# Nanobody variants against a bacterial CoA-binding domain protein

The target is a bacterial CoA-binding domain-containing protein.

Target sequence: MLNIQKYTDYRKLLQGITTIAIVGLSPKEARPSNMVARYLMEAGYRILPVNPGQSTILGLKCYPRLTEIAEQVDVVTIFRRSEEVYPIAEDAVRIGAKAIWMQQGIVHPEAALFAEKHGLEVIMDRCIKVEHMRIVATL

Starting nanobody, numbered sequentially along the chain: QLQLVESGGGLVQAGGSMRLSCAASGSITPYVAGWHRQAPGKQRELVAAILGGSTLYDDSVKGRFTISRDNTKNTVYLQMNSLKVEDTAVYYCARSERTRRETSAYWGQGTQVTVSS

Every structure here is a computed model, and every binding outcome is a prediction rather than a measurement.

1. L56I changes a CDR2 leucine that rests against the target's Met133 and Arg134. What it does, basically, is leave predicted binding about as it was. Isoleucine meets the same pair, suggesting that either branching pattern fits. The starting design remains the incumbent.

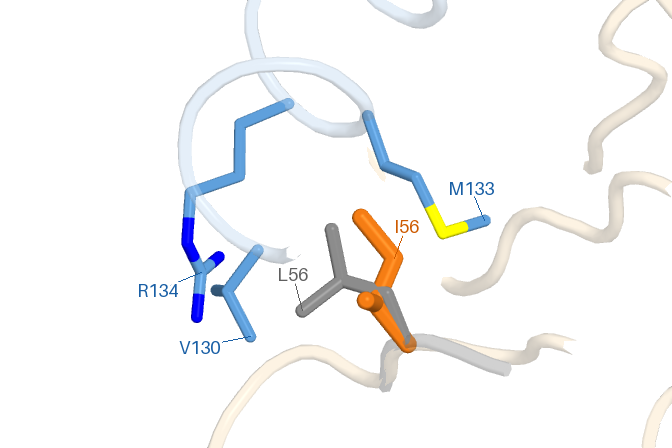
L56I beside Val130, Met133 and Arg134, with the old side chain gray, the new one orange and target residues blue. Throughout, dashed lines are the polar contacts of just the one model drawn; only those that persist from model to model count as bonds in the text.

2. P30G replaces a CDR1 proline that only grazes target Glu42. Predicted affinity afterward stands above the incumbent's, so this variant takes over. Glycine makes equally little contact, while binder Glu102 now reaches target Val136. Removing proline's backbone constraint may let the loops settle better.

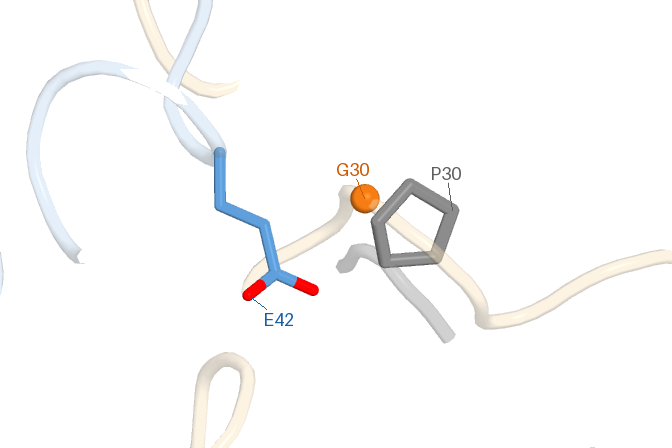
P30G near target Glu42.

3. L56Y puts an aromatic ring in place of the leucine lying against target Met133 and Arg134. Owing to this mutation, the modeled complex weakens, and Leu56 stays. Tyrosine keeps both partners and adds target Val130, but its rigid, bulky ring may fit this helical surface less comfortably.

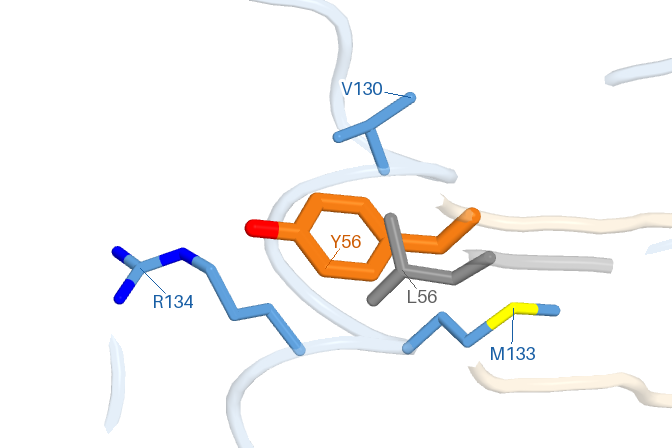
L56Y with target Val130, Met133 and Arg134.

4. E97V alters a CDR3 glutamate that has no consistent contact with the target. With it, the binder is predicted to bind far more tightly, and the variant becomes the incumbent. Valine only brushes target Val136 and Leu139, but its neighbors shift. Binder Ser96 now sits against Val136 and hydrogen-bonds to its backbone, Arg98 meets target Gln15, and Thr99 lets go of target Ala43 and His132. The benefit probably comes from reseating the loop and removing a charge near nonpolar residues.

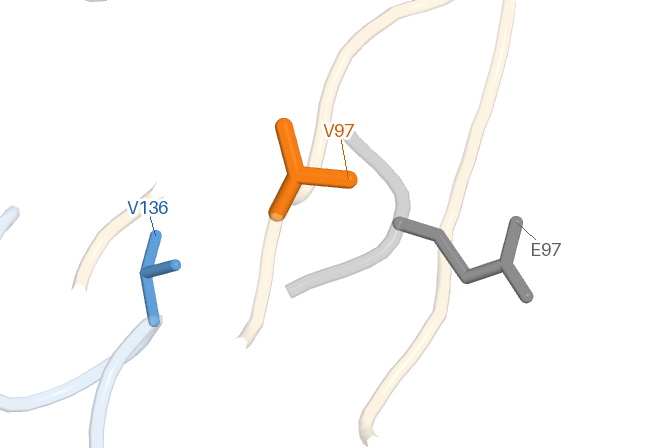
E97V near target Val136.

5. S96K lengthens the CDR3 serine that touches target Val136 and bonds to its backbone. Its basic effect is to reduce predicted binding, so it is dropped. Lysine reaches target Val136, Ala137 and Leu139 and hydrogen-bonds to the backbones of the last two. Those bonds may not repay the loss of serine's bond and the cost of confining a charge.

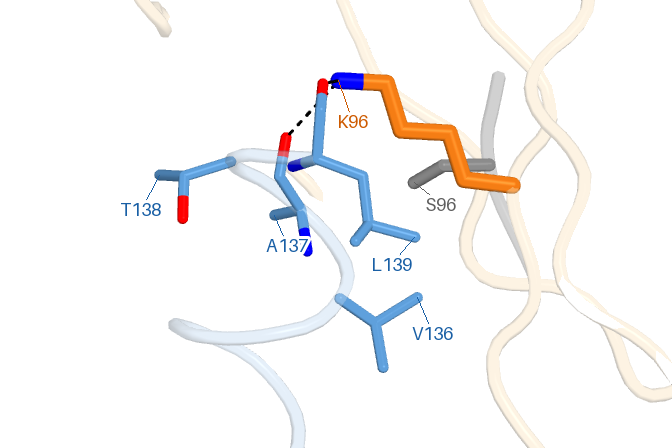
S96K with target Val136, Ala137, Thr138 and Leu139.

6. S104V swaps a CDR3 serine that just skims target Leu139. Computed affinity falls far below that of the incumbent, which stays. Valine finds no lasting partner. Binder Ser54 gains a hydrogen bond to target Lys129, but Ala49 leaves target Met133 and Arg100 loses its bond to the target's Gly16 backbone. These shifts hardly explain so large a drop; the branched side chain may disturb the loop's shape.

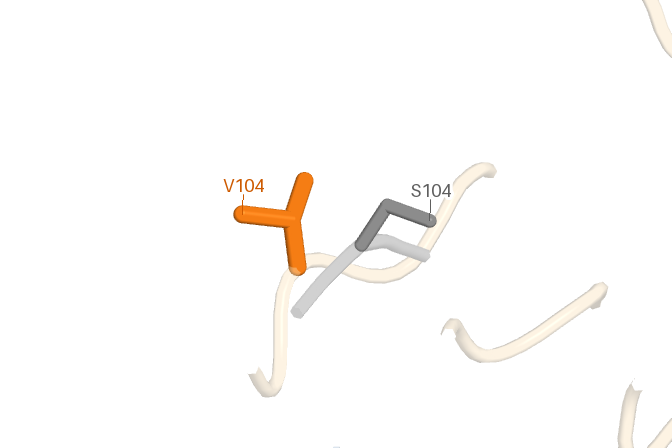
S104V, with no target residue close enough to draw.

7. R98L replaces a CDR3 arginine that hydrogen-bonds to target Gln15 and leans on both Gln15 and Leu139. Owing to the swap, the complex strengthens greatly in the prediction, making this the new incumbent. Leucine nestles among target Arg11, Gln15, Val136 and Leu139, while binder Arg100 and Thr103 pick up hydrogen bonds to Gln15. A compact hydrophobic side chain likely suits this partly nonpolar site, and it avoids placing a positive charge near Arg11.

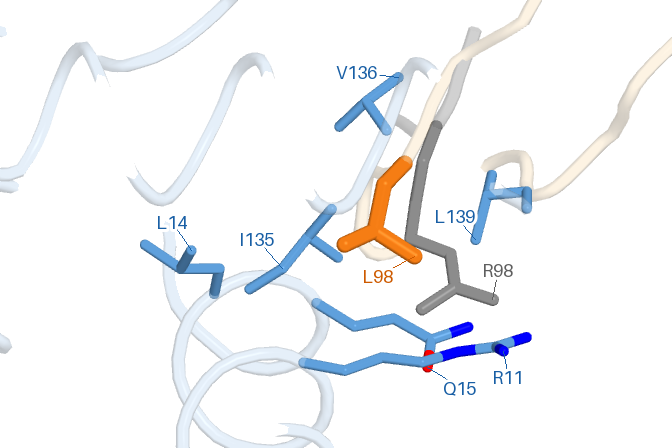
R98L among target Arg11, Leu14, Gln15, Ile135, Val136 and Leu139.

8. V32K changes the CDR1 valine that sits on target Val136 and Ala137. With lysine there, the binder is expected to hold the target far less tightly, so Val32 stays. Both contacts persist and others appear elsewhere, but binder Leu46, Ala49 and Ser54 lose their respective contacts with target Thr138, Met133 and Lys129. A long, charged side chain on this hydrophobic patch probably unsettles the surrounding fit.

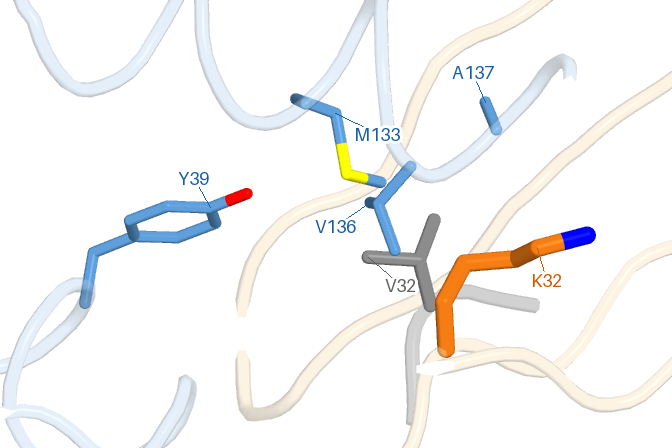
V32K with target Tyr39, Met133, Val136 and Ala137.

9. L56M substitutes an unbranched chain for the CDR2 leucine touching target Met133 and Arg134. What this does is leave modeled binding essentially unchanged, and the incumbent holds. Methionine adds target Val130, while binder Ser54 slips off target Lys129. The position seems to accept various nonaromatic hydrophobic residues of about leucine's size.

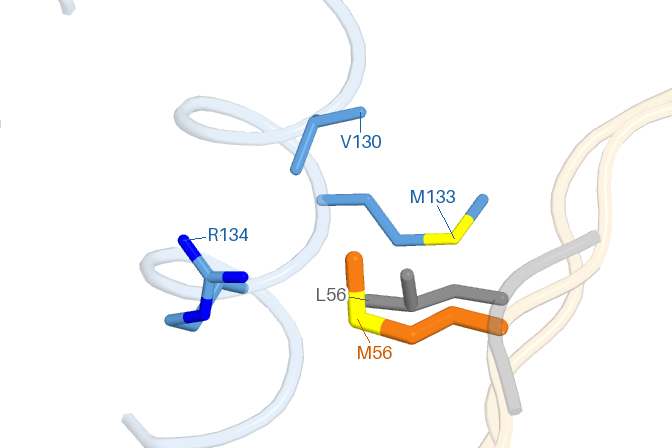
L56M with target Val130, Met133 and Arg134.

10. S96V replaces the serine that lies against target Val136 and hydrogen-bonds to its backbone. Predicted affinity stands below the incumbent's, and serine is retained. Valine contacts target Val136 and Leu139 but has no hydroxyl to make that bond, which is the likely cost.

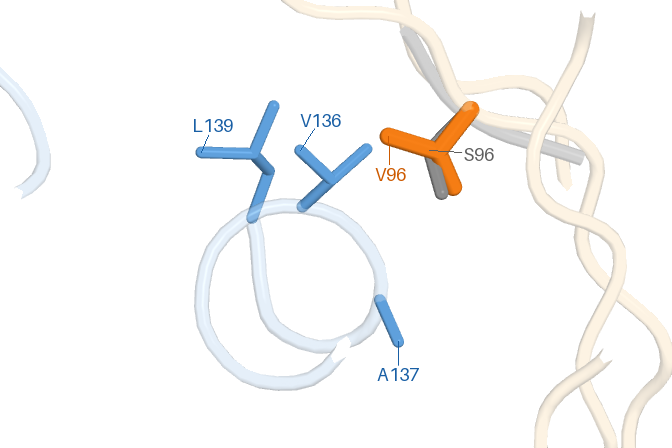
S96V with target Val136, Ala137 and Leu139.

11. G30Y adds a large side chain where the CDR1 glycine scarcely reaches target Glu42. The modeled complex stays about as stable as before, so Gly30 is kept. Tyrosine lies against Glu42, while binder Arg100 trades a hydrogen bond to target Thr18 for one to the Gly16 backbone. Since such different residues perform alike, the earlier gain here probably came from losing proline.

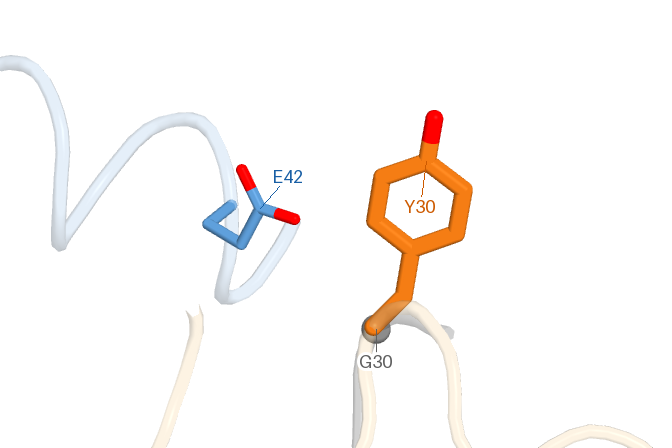
G30Y beside target Glu42.

12. R100K changes a CDR3 arginine that touches target Gly16, hydrogen-bonds to Thr18 and pairs backbone to backbone with Gln15. With lysine, the binder is predicted to bind about as tightly, and the incumbent stands. The Thr18 bond disappears and the new charge lies near the target's own Lys98, but the Gln15 and Gly16 contacts survive. Backbone placement may matter more here than the side chain's tip.

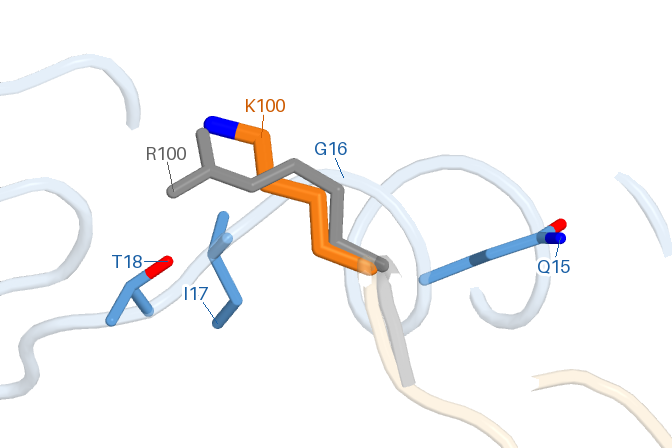
R100K with target Gln15, Gly16, Ile17 and Thr18.

13. V32G removes the CDR1 side chain resting on target Val136 and Ala137. What it does is sharply reduce predicted binding, and it is set aside. Glycine hardly reaches Val136, and binder Leu46, Ala49 and Ser54 lose the same contacts as with V32K. Valine seems to provide a nonpolar support of a size that keeps the neighboring surface seated.

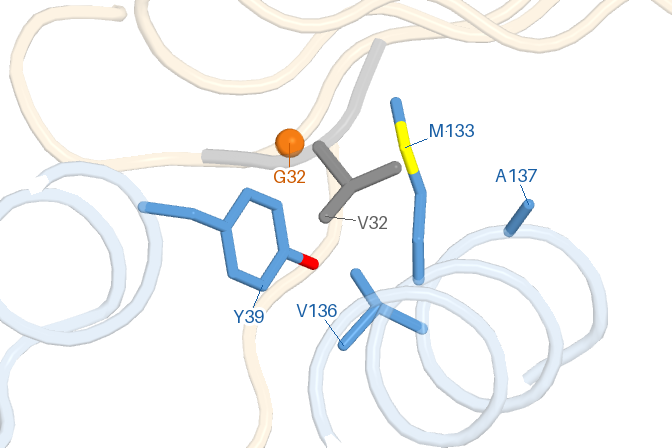
V32G with target Tyr39, Met133, Val136 and Ala137.

14. S96D introduces an acid where serine contacts target Val136 and bonds to its backbone. Expected affinity stands far below the incumbent's, so Ser96 remains. The model yields no reliable binding arrangement, leaving no new contacts to interpret. Plausibly, a carboxylate is poorly tolerated near backbone carbonyls, to which it cannot donate a hydrogen bond.

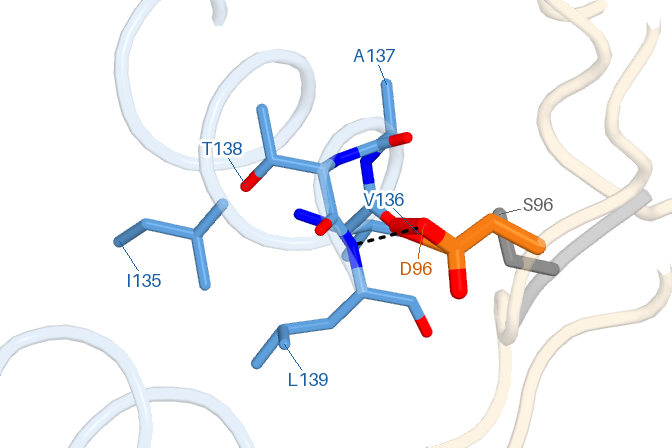
S96D with target Ile135, Val136, Ala137, Thr138 and Leu139.

15. A49I enlarges a CDR2 alanine that abuts target Met133. Owing to this mutation, the complex is predicted to weaken, and alanine stays. Isoleucine reaches target Met133 and Ala137, but binder Val32 loses Ala137, and Leu46 and Ser54 part from target Thr138 and Lys129. The extra bulk may wedge the surfaces apart.

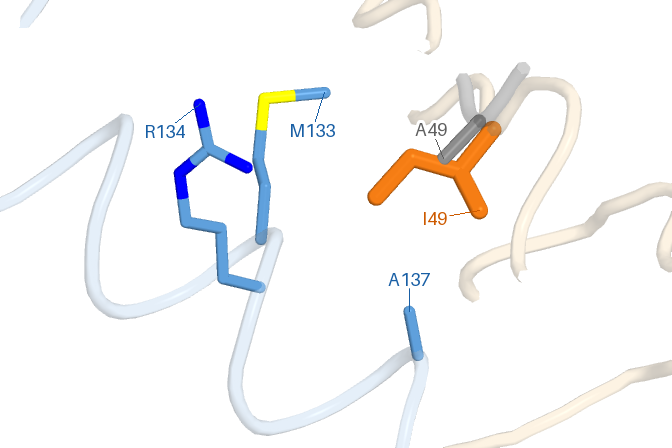
A49I with target Met133, Arg134 and Ala137.

16. T103A trims a CDR3 threonine that hydrogen-bonds to target Gln15. With alanine, the modeled binder appears to hold on about as tightly, and the incumbent is unchanged. Alanine touches target Leu139, and binder Thr99 forms a backbone bond to Gln15 as Arg100 shifts its bond to target Gly16. The loop seems able to compensate by rearranging its polar contacts.

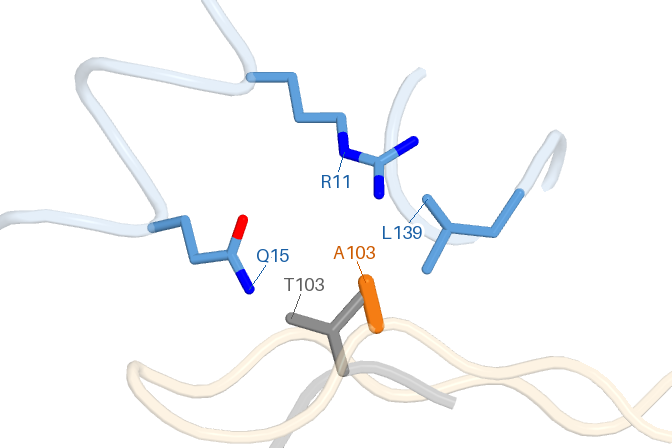
T103A with target Arg11, Gln15 and Leu139.

The best design overall is variant 7, which carries P30G+E97V+R98L and is predicted to bind far better than the start.

Final sequence: QLQLVESGGGLVQAGGSMRLSCAASGSITGYVAGWHRQAPGKQRELVAAILGGSTLYDDSVKGRFTISRDNTKNTVYLQMNSLKVEDTAVYYCARSVLTRRETSAYWGQGTQVTVSS

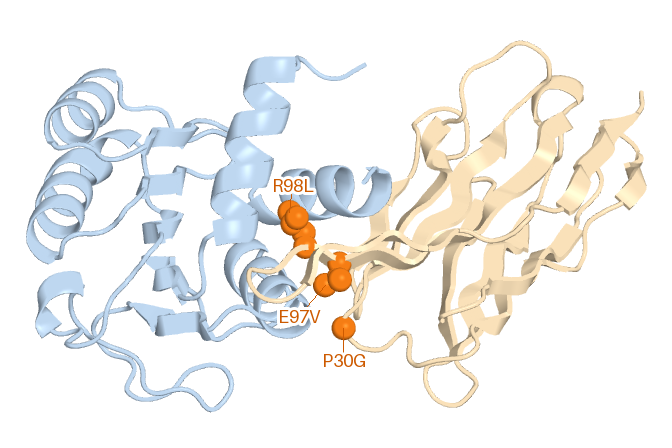
The whole final complex, with the target pale blue, the binder pale orange and the side chains changed by P30G+E97V+R98L as orange spheres.

What does this target want from a binder? The predictions favor closely fitted nonpolar side chains along its C-terminal stretch, from Met133 to Leu139. On the binder, that means valine at 32, a small alanine at 49, a leucine-sized hydrophobic residue at 56, and leucine at 98 bridging toward target Arg11 and Gln15. Framework residues His36 and Leu46 also contact the stretch, though neither is varied.

In the binder's loops, the predictions favor serine at 96 for its bond to the target's Val136 backbone, valine over glutamate at 97, and glycine or tyrosine over proline at 30. Lysine at 100 and alanine at 103 are tolerated. They argue against lysine or glycine at 32, a bulky isoleucine at 49, tyrosine at 56, a charged residue or valine at 96, and valine at 104, even though that last position makes almost no contact with the target.